The target is a bacterial ankyrin repeat domain-containing protein.

Target sequence: MTDKKKPLKADLVKQYVRVAHFDLKKVKELVTEEPRLINGTWDWGGGDFETAIGAAGHMGNQAIMNFLLSKGARINIFVAAAMGKLDLVKALLTAYPAQLKAKGPHKLSIMYHAKKGGKLAEPVVAYLESLGVKK

Starting minibinder sequence: GEFLKRIISLLKKIADVYDVLAGDNSAMVELKFEGKKMTLILEELPEEGIVDVTVLLLEYLDPERIMERIAEYGYRVEEDDAYYIIYDHNQ

Co-folded model of the target and the binder:
Amino acid sequence: MTDKKKPLKADLVKQYVRVAHFDLKKVKELVTEEPRLINGTWDWGGGDFETAIGAAGHMGNQAIMNFLLSKGARINIFVAAAMGKLDLVKALLTAYPAQLKAKGPHKLSIMYHAKKGGKLAEPVVAYLESLGVKK
Amino acid sequence: GEFLKRIISLLKKIADVYDVLAGDNSAMVELKFEGKKMTLILEELPEEGIVDVTVLLLEYLDPERIMERIAEYGYRVEEDDAYYIIYDHNQ
Repeated sequence: MTDKKKPLKADLVKQYVRVAHFDLKKVKELVTEEPRLINGTWDWGGGDFETAIGAAGHMGNQAIMNFLLSKGARINIFVAAAMGKLDLVKALLTAYPAQLKAKGPHKLSIMYHAKKGGKLAEPVVAYLESLGVKK
Repeated sequence: GEFLKRIISLLKKIADVYDVLAGDNSAMVELKFEGKKMTLILEELPEEGIVDVTVLLLEYLDPERIMERIAEYGYRVEEDDAYYIIYDHNQ
């Protein structure tokens, strides 16, 4: 019986979250070799927990976010904003208005993520502006 | 790019850099500065001549001192909400 319940090595999880910021090829390699990494989360300290998809989110890296979602990564409002998923952002903020003030990895706002999403996320930027958010 | 490399080299001069993970226009730099550990995510925008810096800090840390040291080398540094912008001398 392999030790399938043993925690993944911390160095592997850190490497995965780090490369998820900008290296799609390495992300694909790591997830293919170890599917249990998909929702891997690194504790940077001070309560700053970051998943791999969260890392791609604040970098606005659409290719990495799409790949990770295709492999079953959990989405969140920050990733949704970076990907321009207006209907999802609206639904979450309608159901939970206090989430407008929520901070993602590194205390980065929903608006920060939307702006990093580029042209694709412009409708989310406009929506957040309509709610009185500037940053 | 070359500006990103210059910023990484500067960080090595002013702080105890103990890890660098670099791509073409991005880097994650782990360092200790004035007794405080921090992680910087650097993103170079070559056509704009800037490097964006997102500081991954423990709560309660203020990165102002390390940004001031960068500025002392002649770089223009601006704070924009959750990150800093470093402009190339050639701008």

All structures and outcomes here are computed predictions about the interface, not laboratory measurements.

Q: How does S26->N, in the binder's second strand, compare with the starting design?

A: Predicted binding is essentially unchanged. Serine and asparagine both rest against target F22, so one polar side chain replaces another beside the same aromatic ring. A salt bridge appears between binder D80 and target K135 without a clear benefit. The starting design remains the parent, meaning the best design so far, on which each variant is built and against which it is judged.

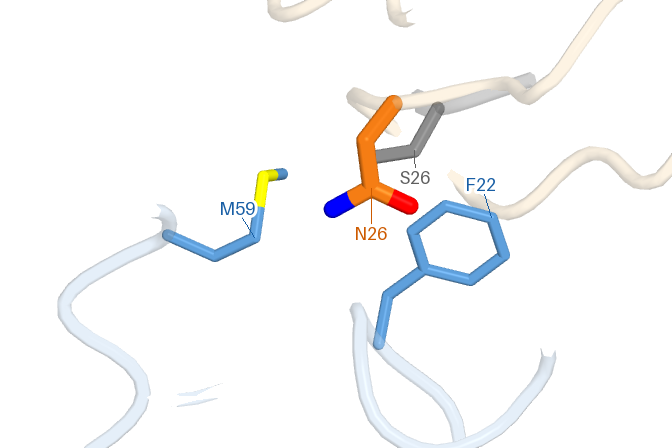
S26->N is shown with target F22 and M59, with the old side chain in gray, the new one in orange and target residues in blue. Each close-up shows one of several predicted models, with close polar atoms joined by dashes; some don't hold up in repeat predictions, and the text doesn't count them.

Q: What happens with D19->L + I41->K, in the first and third strands?

A: The modelled interaction gets much weaker, and the binder can no longer be placed reliably. In the parent, D19 forms a salt bridge with target R18, and I41 lies against target H21 and M59. Leucine cannot supply that charge pair, while lysine brings a charge to a site that held a hydrophobic group. Either could explain the loss.

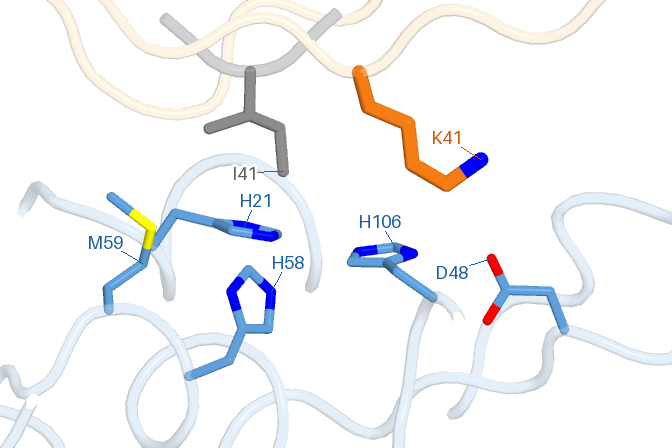
I41->K is shown with target H21, D48, H58, M59 and H106.

Q: How does the first strand respond to V20->E + L21->E?

A: Predicted binding is reduced, and the docking becomes uncertain. Binder V20 only grazes target R18, but binder L21 nestles among target R18, V19 and F22. Putting a carboxylate on that largely nonpolar patch is the likelier problem, although the mutations are not tested separately.

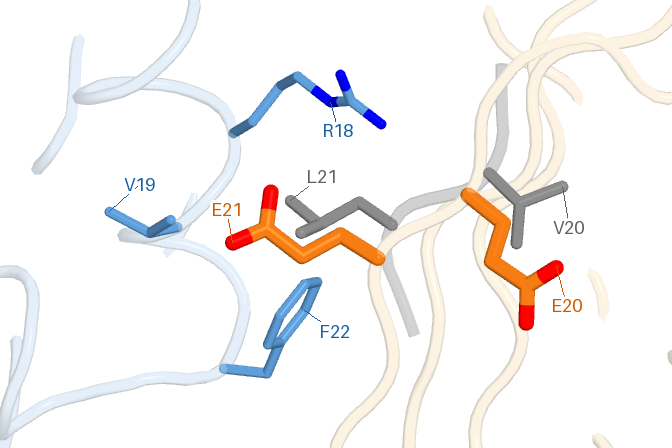
V20->E and L21->E appear beside target R18, V19 and F22.

Q: What does A22->F + M28->Q, in the first and second strands, do?

A: It leaves predicted binding about level, so the parent stays. Binder position 22 only brushes target F22 with either side chain. Binder M28 touches target R18, H21 and W44, whereas glutamine lies against R18 and F22 and hydrogen-bonds to R18.

Elsewhere, binder E30 and A82 settle against target R18 and K107 respectively, and binder D81 pairs with target K103, while binder L58 leaves target G45. The gains and losses may cancel.

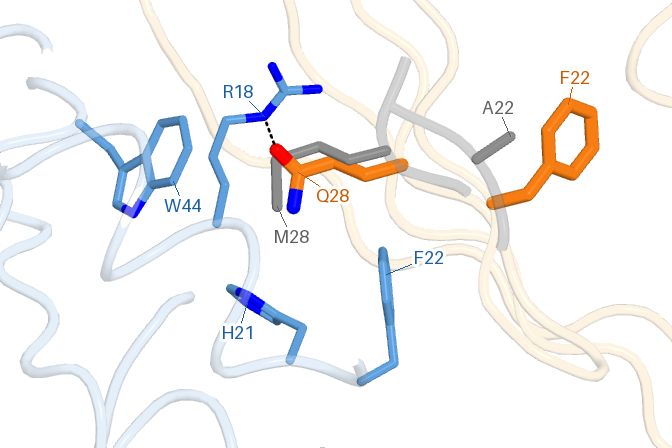
A22->F and M28->Q are drawn with target R18, H21, F22 and W44.

Q: What is the effect of Y83->W, in the sixth strand?

A: The modelled interaction holds roughly steady, and the mutation is not kept. Tyrosine leans on target Y112, while tryptophan hardly reaches it, and binder L58 loses contact with target G45. This suggests that neither contact contributes much in this parent.

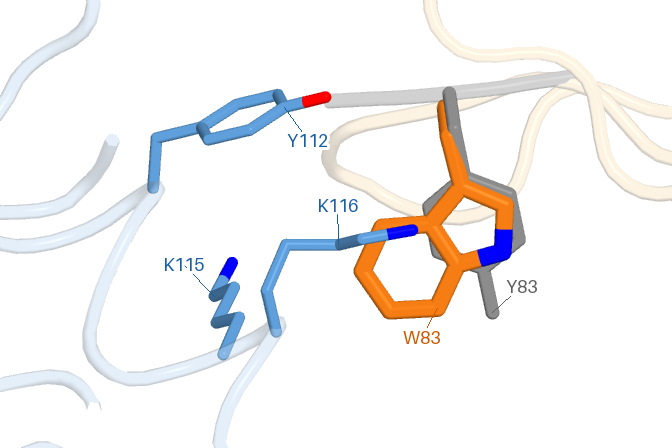
Y83->W is shown with target Y112, K115 and K116, with the old binder superimposed on the new pose.

Q: How does M28->K + T54->W, in the second and fourth strands, fare?

A: Predicted binding is sharply reduced, with no dependable bound arrangement. In the parent, M28 sits among target R18, H21 and W44, and T54 touches target L108. Lysine may be repelled by the arginine, and tryptophan may be too large for the space that threonine fills. This variant cannot separate the two explanations.

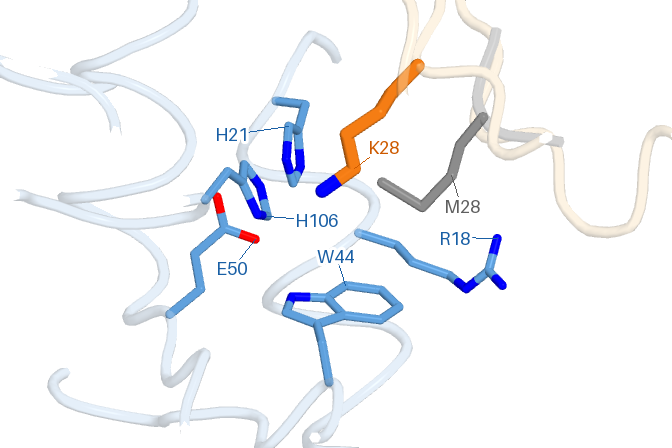
M28->K appears with target R18, H21, W44, E50 and H106.

Q: What follows from S26->A, in the second strand?

A: The modelled interaction gets stronger, and this variant becomes the parent. Alanine touches target F22 just as serine does, so the contacts alone do not explain the gain. A plausible reading is that a small nonpolar group suits the aromatic ring better than a polar one, which also fits the lack of benefit from asparagine.

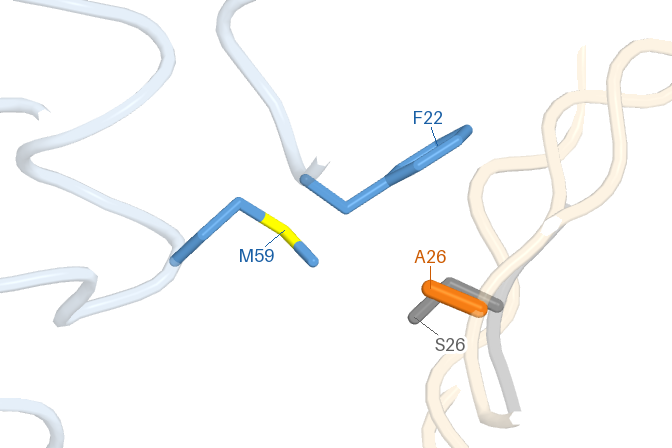
S26->A is drawn beside target F22 and M59.

Q: Where does D19->W + E30->Y, in the first and second strands, leave the design?

A: Predicted binding is greatly reduced, and the complex has no trustworthy geometry. The parent's D19 forms a salt bridge with target R18, and its E30 pairs with target K14 and R18. Neutral aromatic rings cannot replace these charge pairs, and they add bulk. The basic patch probably needs an acidic partner, though the share of each position is unknown.

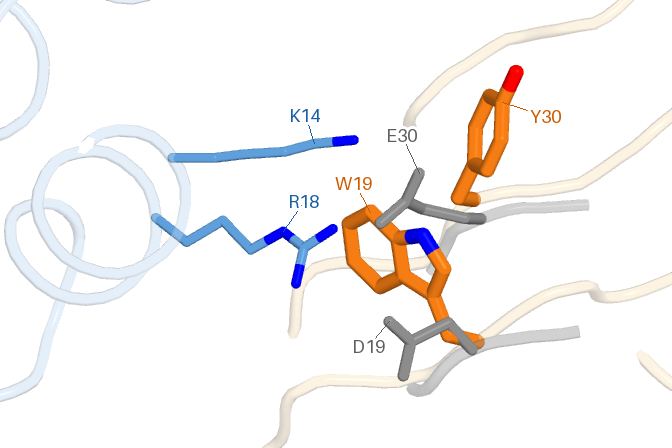
D19->W and E30->Y are shown with target K14 and R18.

Q: What comes of M28->I + E43->Q, in the second and third strands?

A: Predicted binding is greatly improved, and both mutations are carried forward. Isoleucine keeps methionine's contacts with target R18 and H21 but gives up W44. Glutamine still lies against target M59, and it exchanges glutamate's salt bridge to target K116 for hydrogen bonds to K116 and the M59 backbone. Binder I41 also shifts from target M59 toward H58, and binder D81 gains a salt bridge with target K103.

An amide can donate a hydrogen bond to a backbone carbonyl, which a carboxylate cannot, and the branched isoleucine suits a strand. Both features may help, but neither mutation can take the credit alone.

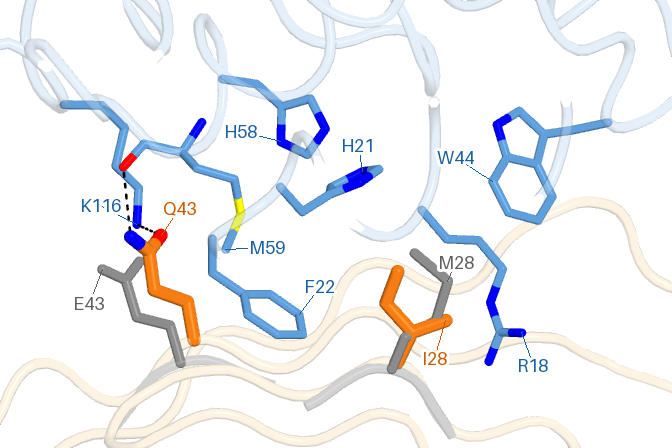
M28->I and E43->Q appear among target R18, H21, F22, W44, H58, M59 and K116.

Q: How does I41->L, in the third strand, compare with this parent?

A: The modelled interaction gets weaker. Isoleucine fits against target H21, H58 and H106, whereas leucine keeps H21 and trades the other histidines for M59. Because the two side chains are alike in size and hydrophobicity, the result points to shape, with branching close to the backbone apparently fitting this site better.

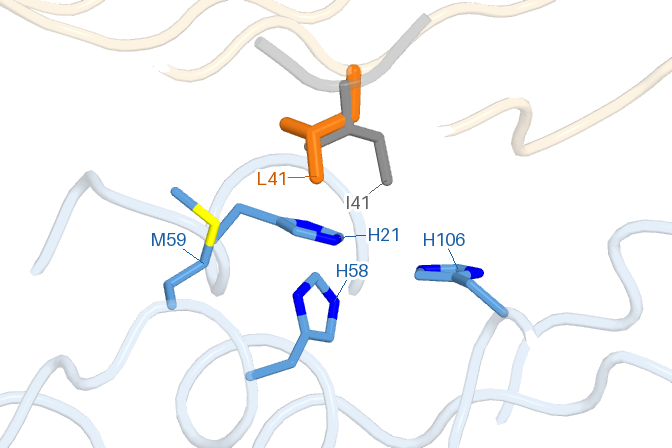
I41->L is shown with target H21, H58, M59 and H106.

Q: What happens with I41->N + T54->Y, in the third and fourth strands?

A: This pair reduces predicted binding. Like leucine, asparagine contacts target H21 and M59 and lets go of H58 and H106. Binder T54 touches target H106 in this parent, while tyrosine reaches target H58, L108 and Y112 and hydrogen-bonds to Y112 and K116. The salt bridge from binder D81 to target K103 disappears. Losing the isoleucine may outweigh the tyrosine's new contacts, but the tyrosine could carry a cost of its own.

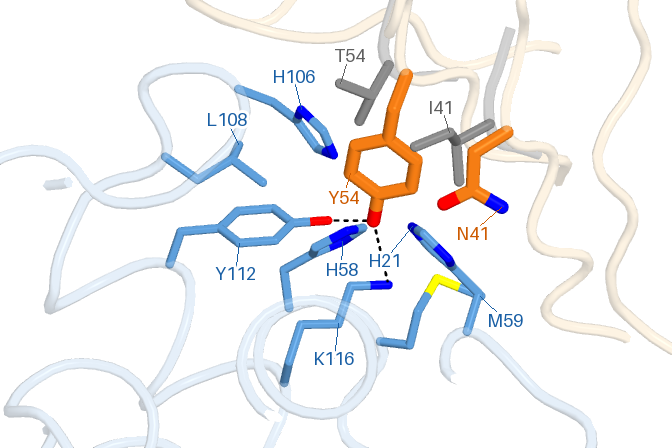
I41->N and T54->Y are drawn with target H21, H58, M59, H106, L108, Y112 and K116.

Q: What does Q43->F do in the third strand?

A: It makes the modelled interaction far weaker. Phenylalanine still lies against target M59 and K116, but it cannot form glutamine's hydrogen bonds to K116 and the M59 backbone. As the only mutation here, it suggests that this site needs polar pairing and that covering the same residues with a ring is no substitute.

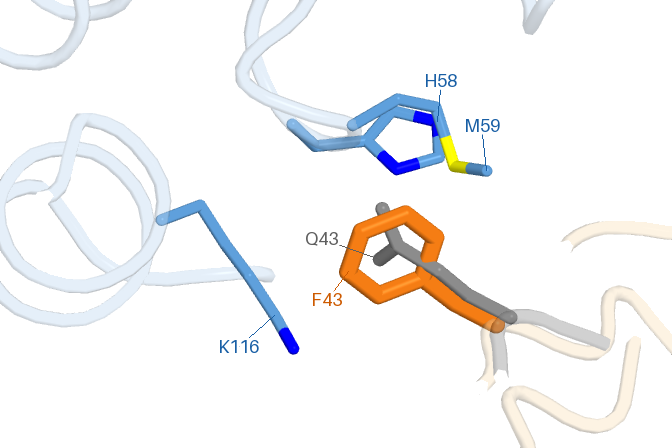
Q43->F appears beside target H58, M59 and K116.

Q: How does L21->W, in the first strand, turn out?

A: Predicted binding is reduced. Leucine spans target R18, V19 and F22, while tryptophan retains R18 and V19 but misses F22. Together with the earlier glutamate variant, this suggests that the patch prefers a medium-sized aliphatic group to either a charge or a broad, rigid ring.

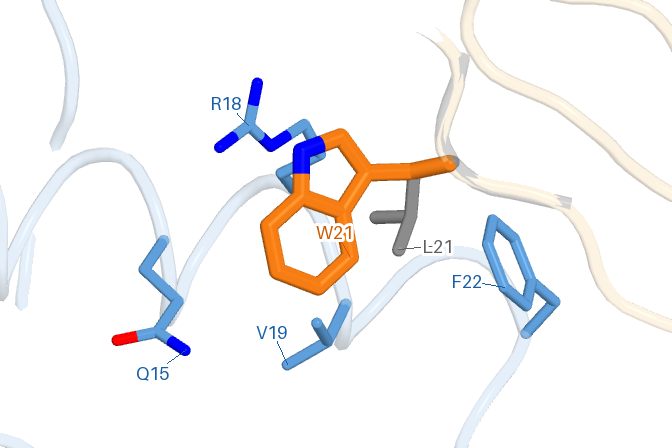
L21->W is shown with target Q15, R18, V19 and F22.

Q: What is the effect of L56->P, in the loop after the fourth strand?

A: Predicted binding is improved, making this the new parent. Proline sits against target W44 and H106, as leucine does, and the differences lie elsewhere. Binder L57 gains a backbone hydrogen bond to target D48, binder E59 forms a salt bridge with target K107, and binder I41 regains target M59. Binder E30 loses its pairing with target K14. Proline restricts the backbone, so it may hold the loop in a shape that presents its neighbors to the target.

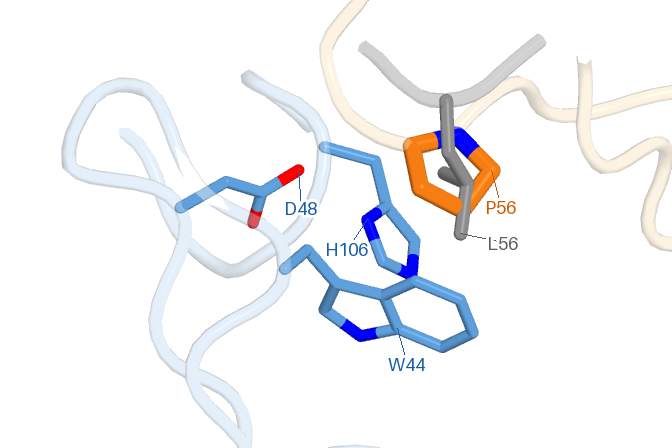
L56->P is drawn with target W44, D48 and H106.

Q: How does I50->E, in the fourth strand, affect the design?

A: There is no clear change in predicted binding, and the parent is retained. Neither isoleucine nor glutamate makes lasting contact with the target, which probably explains why such a large change in chemistry matters so little to the interface.

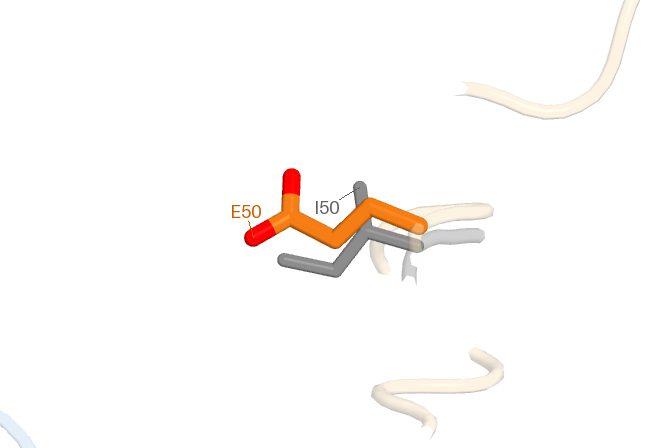
I50->E is shown with no target residue near enough to draw.

Q: What about A82->W, in the loop leading into the sixth strand?

A: The modelled interaction is about as strong as before, so alanine stays. Both side chains rest against target K107, and the much larger ring finds no additional partner. The position seems to have room for bulk without rewarding it.

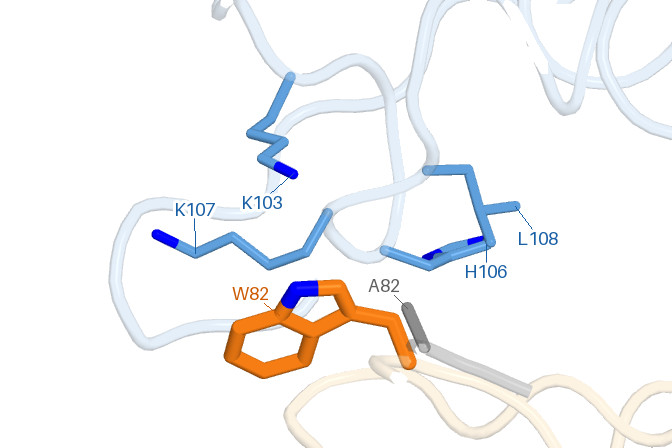
A82->W appears with target K103, H106, K107 and L108.

Q: How does A22->V + D52->W, in the first and fourth strands, fare?

A: The result is a weaker modelled interaction. Valine, like alanine, only skims target F22. Tryptophan lies against target Y112 and K116 but removes aspartate's salt bridge to K116, and binder A82 loses touch with target K107. The missing charge pair is the likeliest cause, given how little binder position 22 engages the target, although the mutations are not isolated.

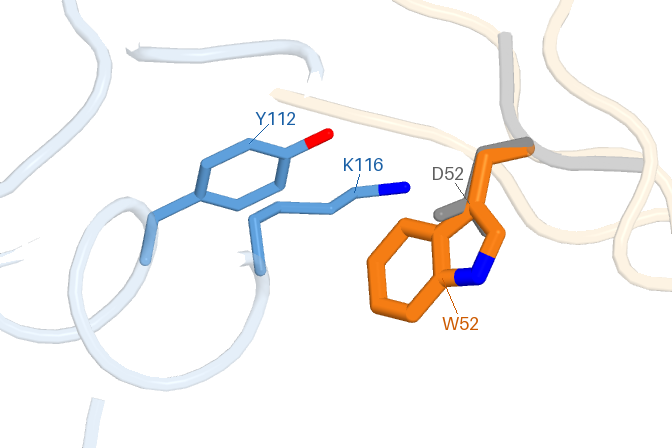
D52->W is shown beside target Y112 and K116.

Q: What follows from D52->E + L57->N, in the fourth strand and the loop after it?

A: The modelled interaction gets stronger, and both mutations join the parent. Glutamate preserves the salt bridge with target K116 and adds a hydrogen bond to target Y112, plausibly through its longer reach. Asparagine keeps leucine's contact with target G45 and the backbone hydrogen bond to target D48, but no longer touches W44. Binder E30 also recovers its salt bridge with target K14. The new hydrogen bond is an appealing explanation, yet the gain belongs to the pair.

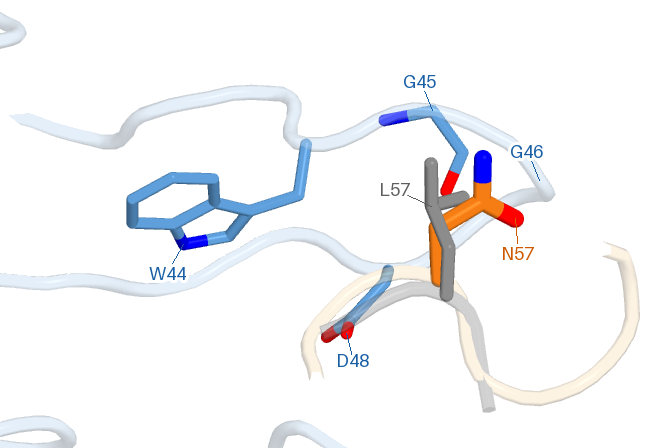
L57->N is drawn with target W44, G45, G46 and D48.

Q: What happens with I28->H + Q43->G, in the second and third strands?

A: Predicted binding is reduced, and the parent stands. Isoleucine contacts target R18, H21 and F22, while histidine swaps F22 for W44 and hydrogen-bonds to R18 and H21. Glycine loses glutamine's hydrogen bonds to target M59 and K116 and scarcely meets M59, which binder I41 also stops touching. Removing the amide probably accounts for much of the loss, in line with Q43->F, but the histidine's own effect is unresolved.

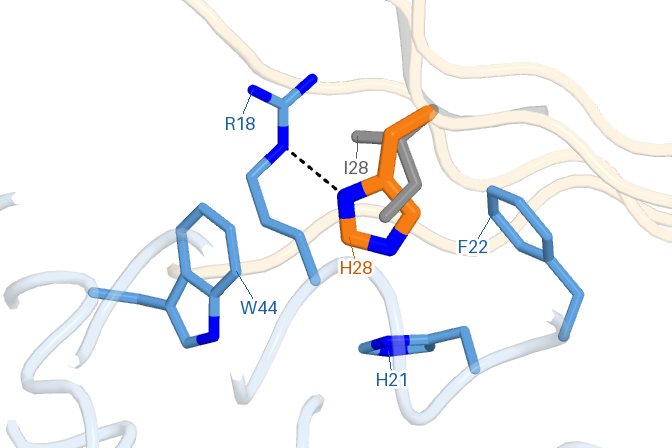
I28->H appears among target R18, H21, F22 and W44.

The best design overall carries S26->A + M28->I + E43->Q + D52->E + L56->P + L57->N. Its predicted binding is greatly improved over the start, and its interface is modelled with confidence.

Final sequence: GEFLKRIISLLKKIADVYDVLAGDNAAIVELKFEGKKMTLILQELPEEGIVEVTVPNLEYLDPERIMERIAEYGYRVEEDDAYYIIYDHNQ

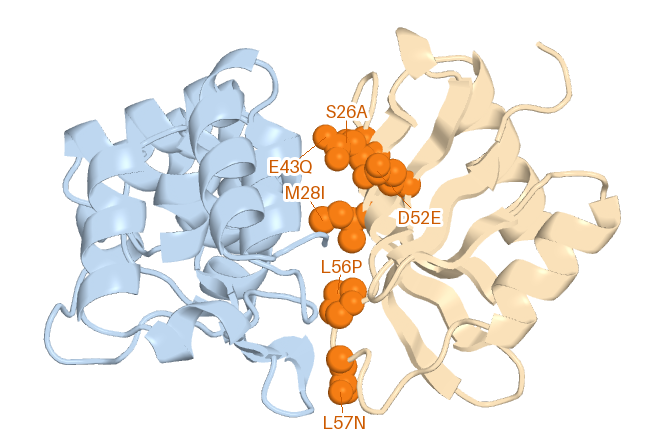
The whole final complex is shown with the target in pale blue, the binder in pale orange and the side chains that differ from the start as orange spheres.

Against this target, the predictions favor compact nonpolar side chains on the binder's strands. Binder L21, A26 and I28 cover the helical surface formed by target R18, V19, H21 and F22, while binder I41 fits among target H21, H58, M59 and H106. Single mutations support leucine at 21, alanine at 26 and isoleucine at 41, whereas the case for isoleucine at 28 rests on paired changes.

Around this center, they favor matched charges and hydrogen bonds. Acids at binder 19 and 30 face the patch formed by target K14 and R18, glutamine at 43 links the target's M59 backbone and K116, and glutamate at 52 reaches target Y112 and K116. In the loop, proline at binder 56 is preferred beside target W44 and H106, with the backbone of binder 57 meeting target D48 and binder E59 meeting target K107.

The predictions argue against replacing binder L21 or Q43 with a large aromatic, or reshaping I41 even to leucine. Paired variants also caution against removing the acids at binder 19, 30 and 52, placing charges at 21, 28 or 41, and putting a large ring at 54. The changes tried at binder 50, 82 and 83 make little predicted difference.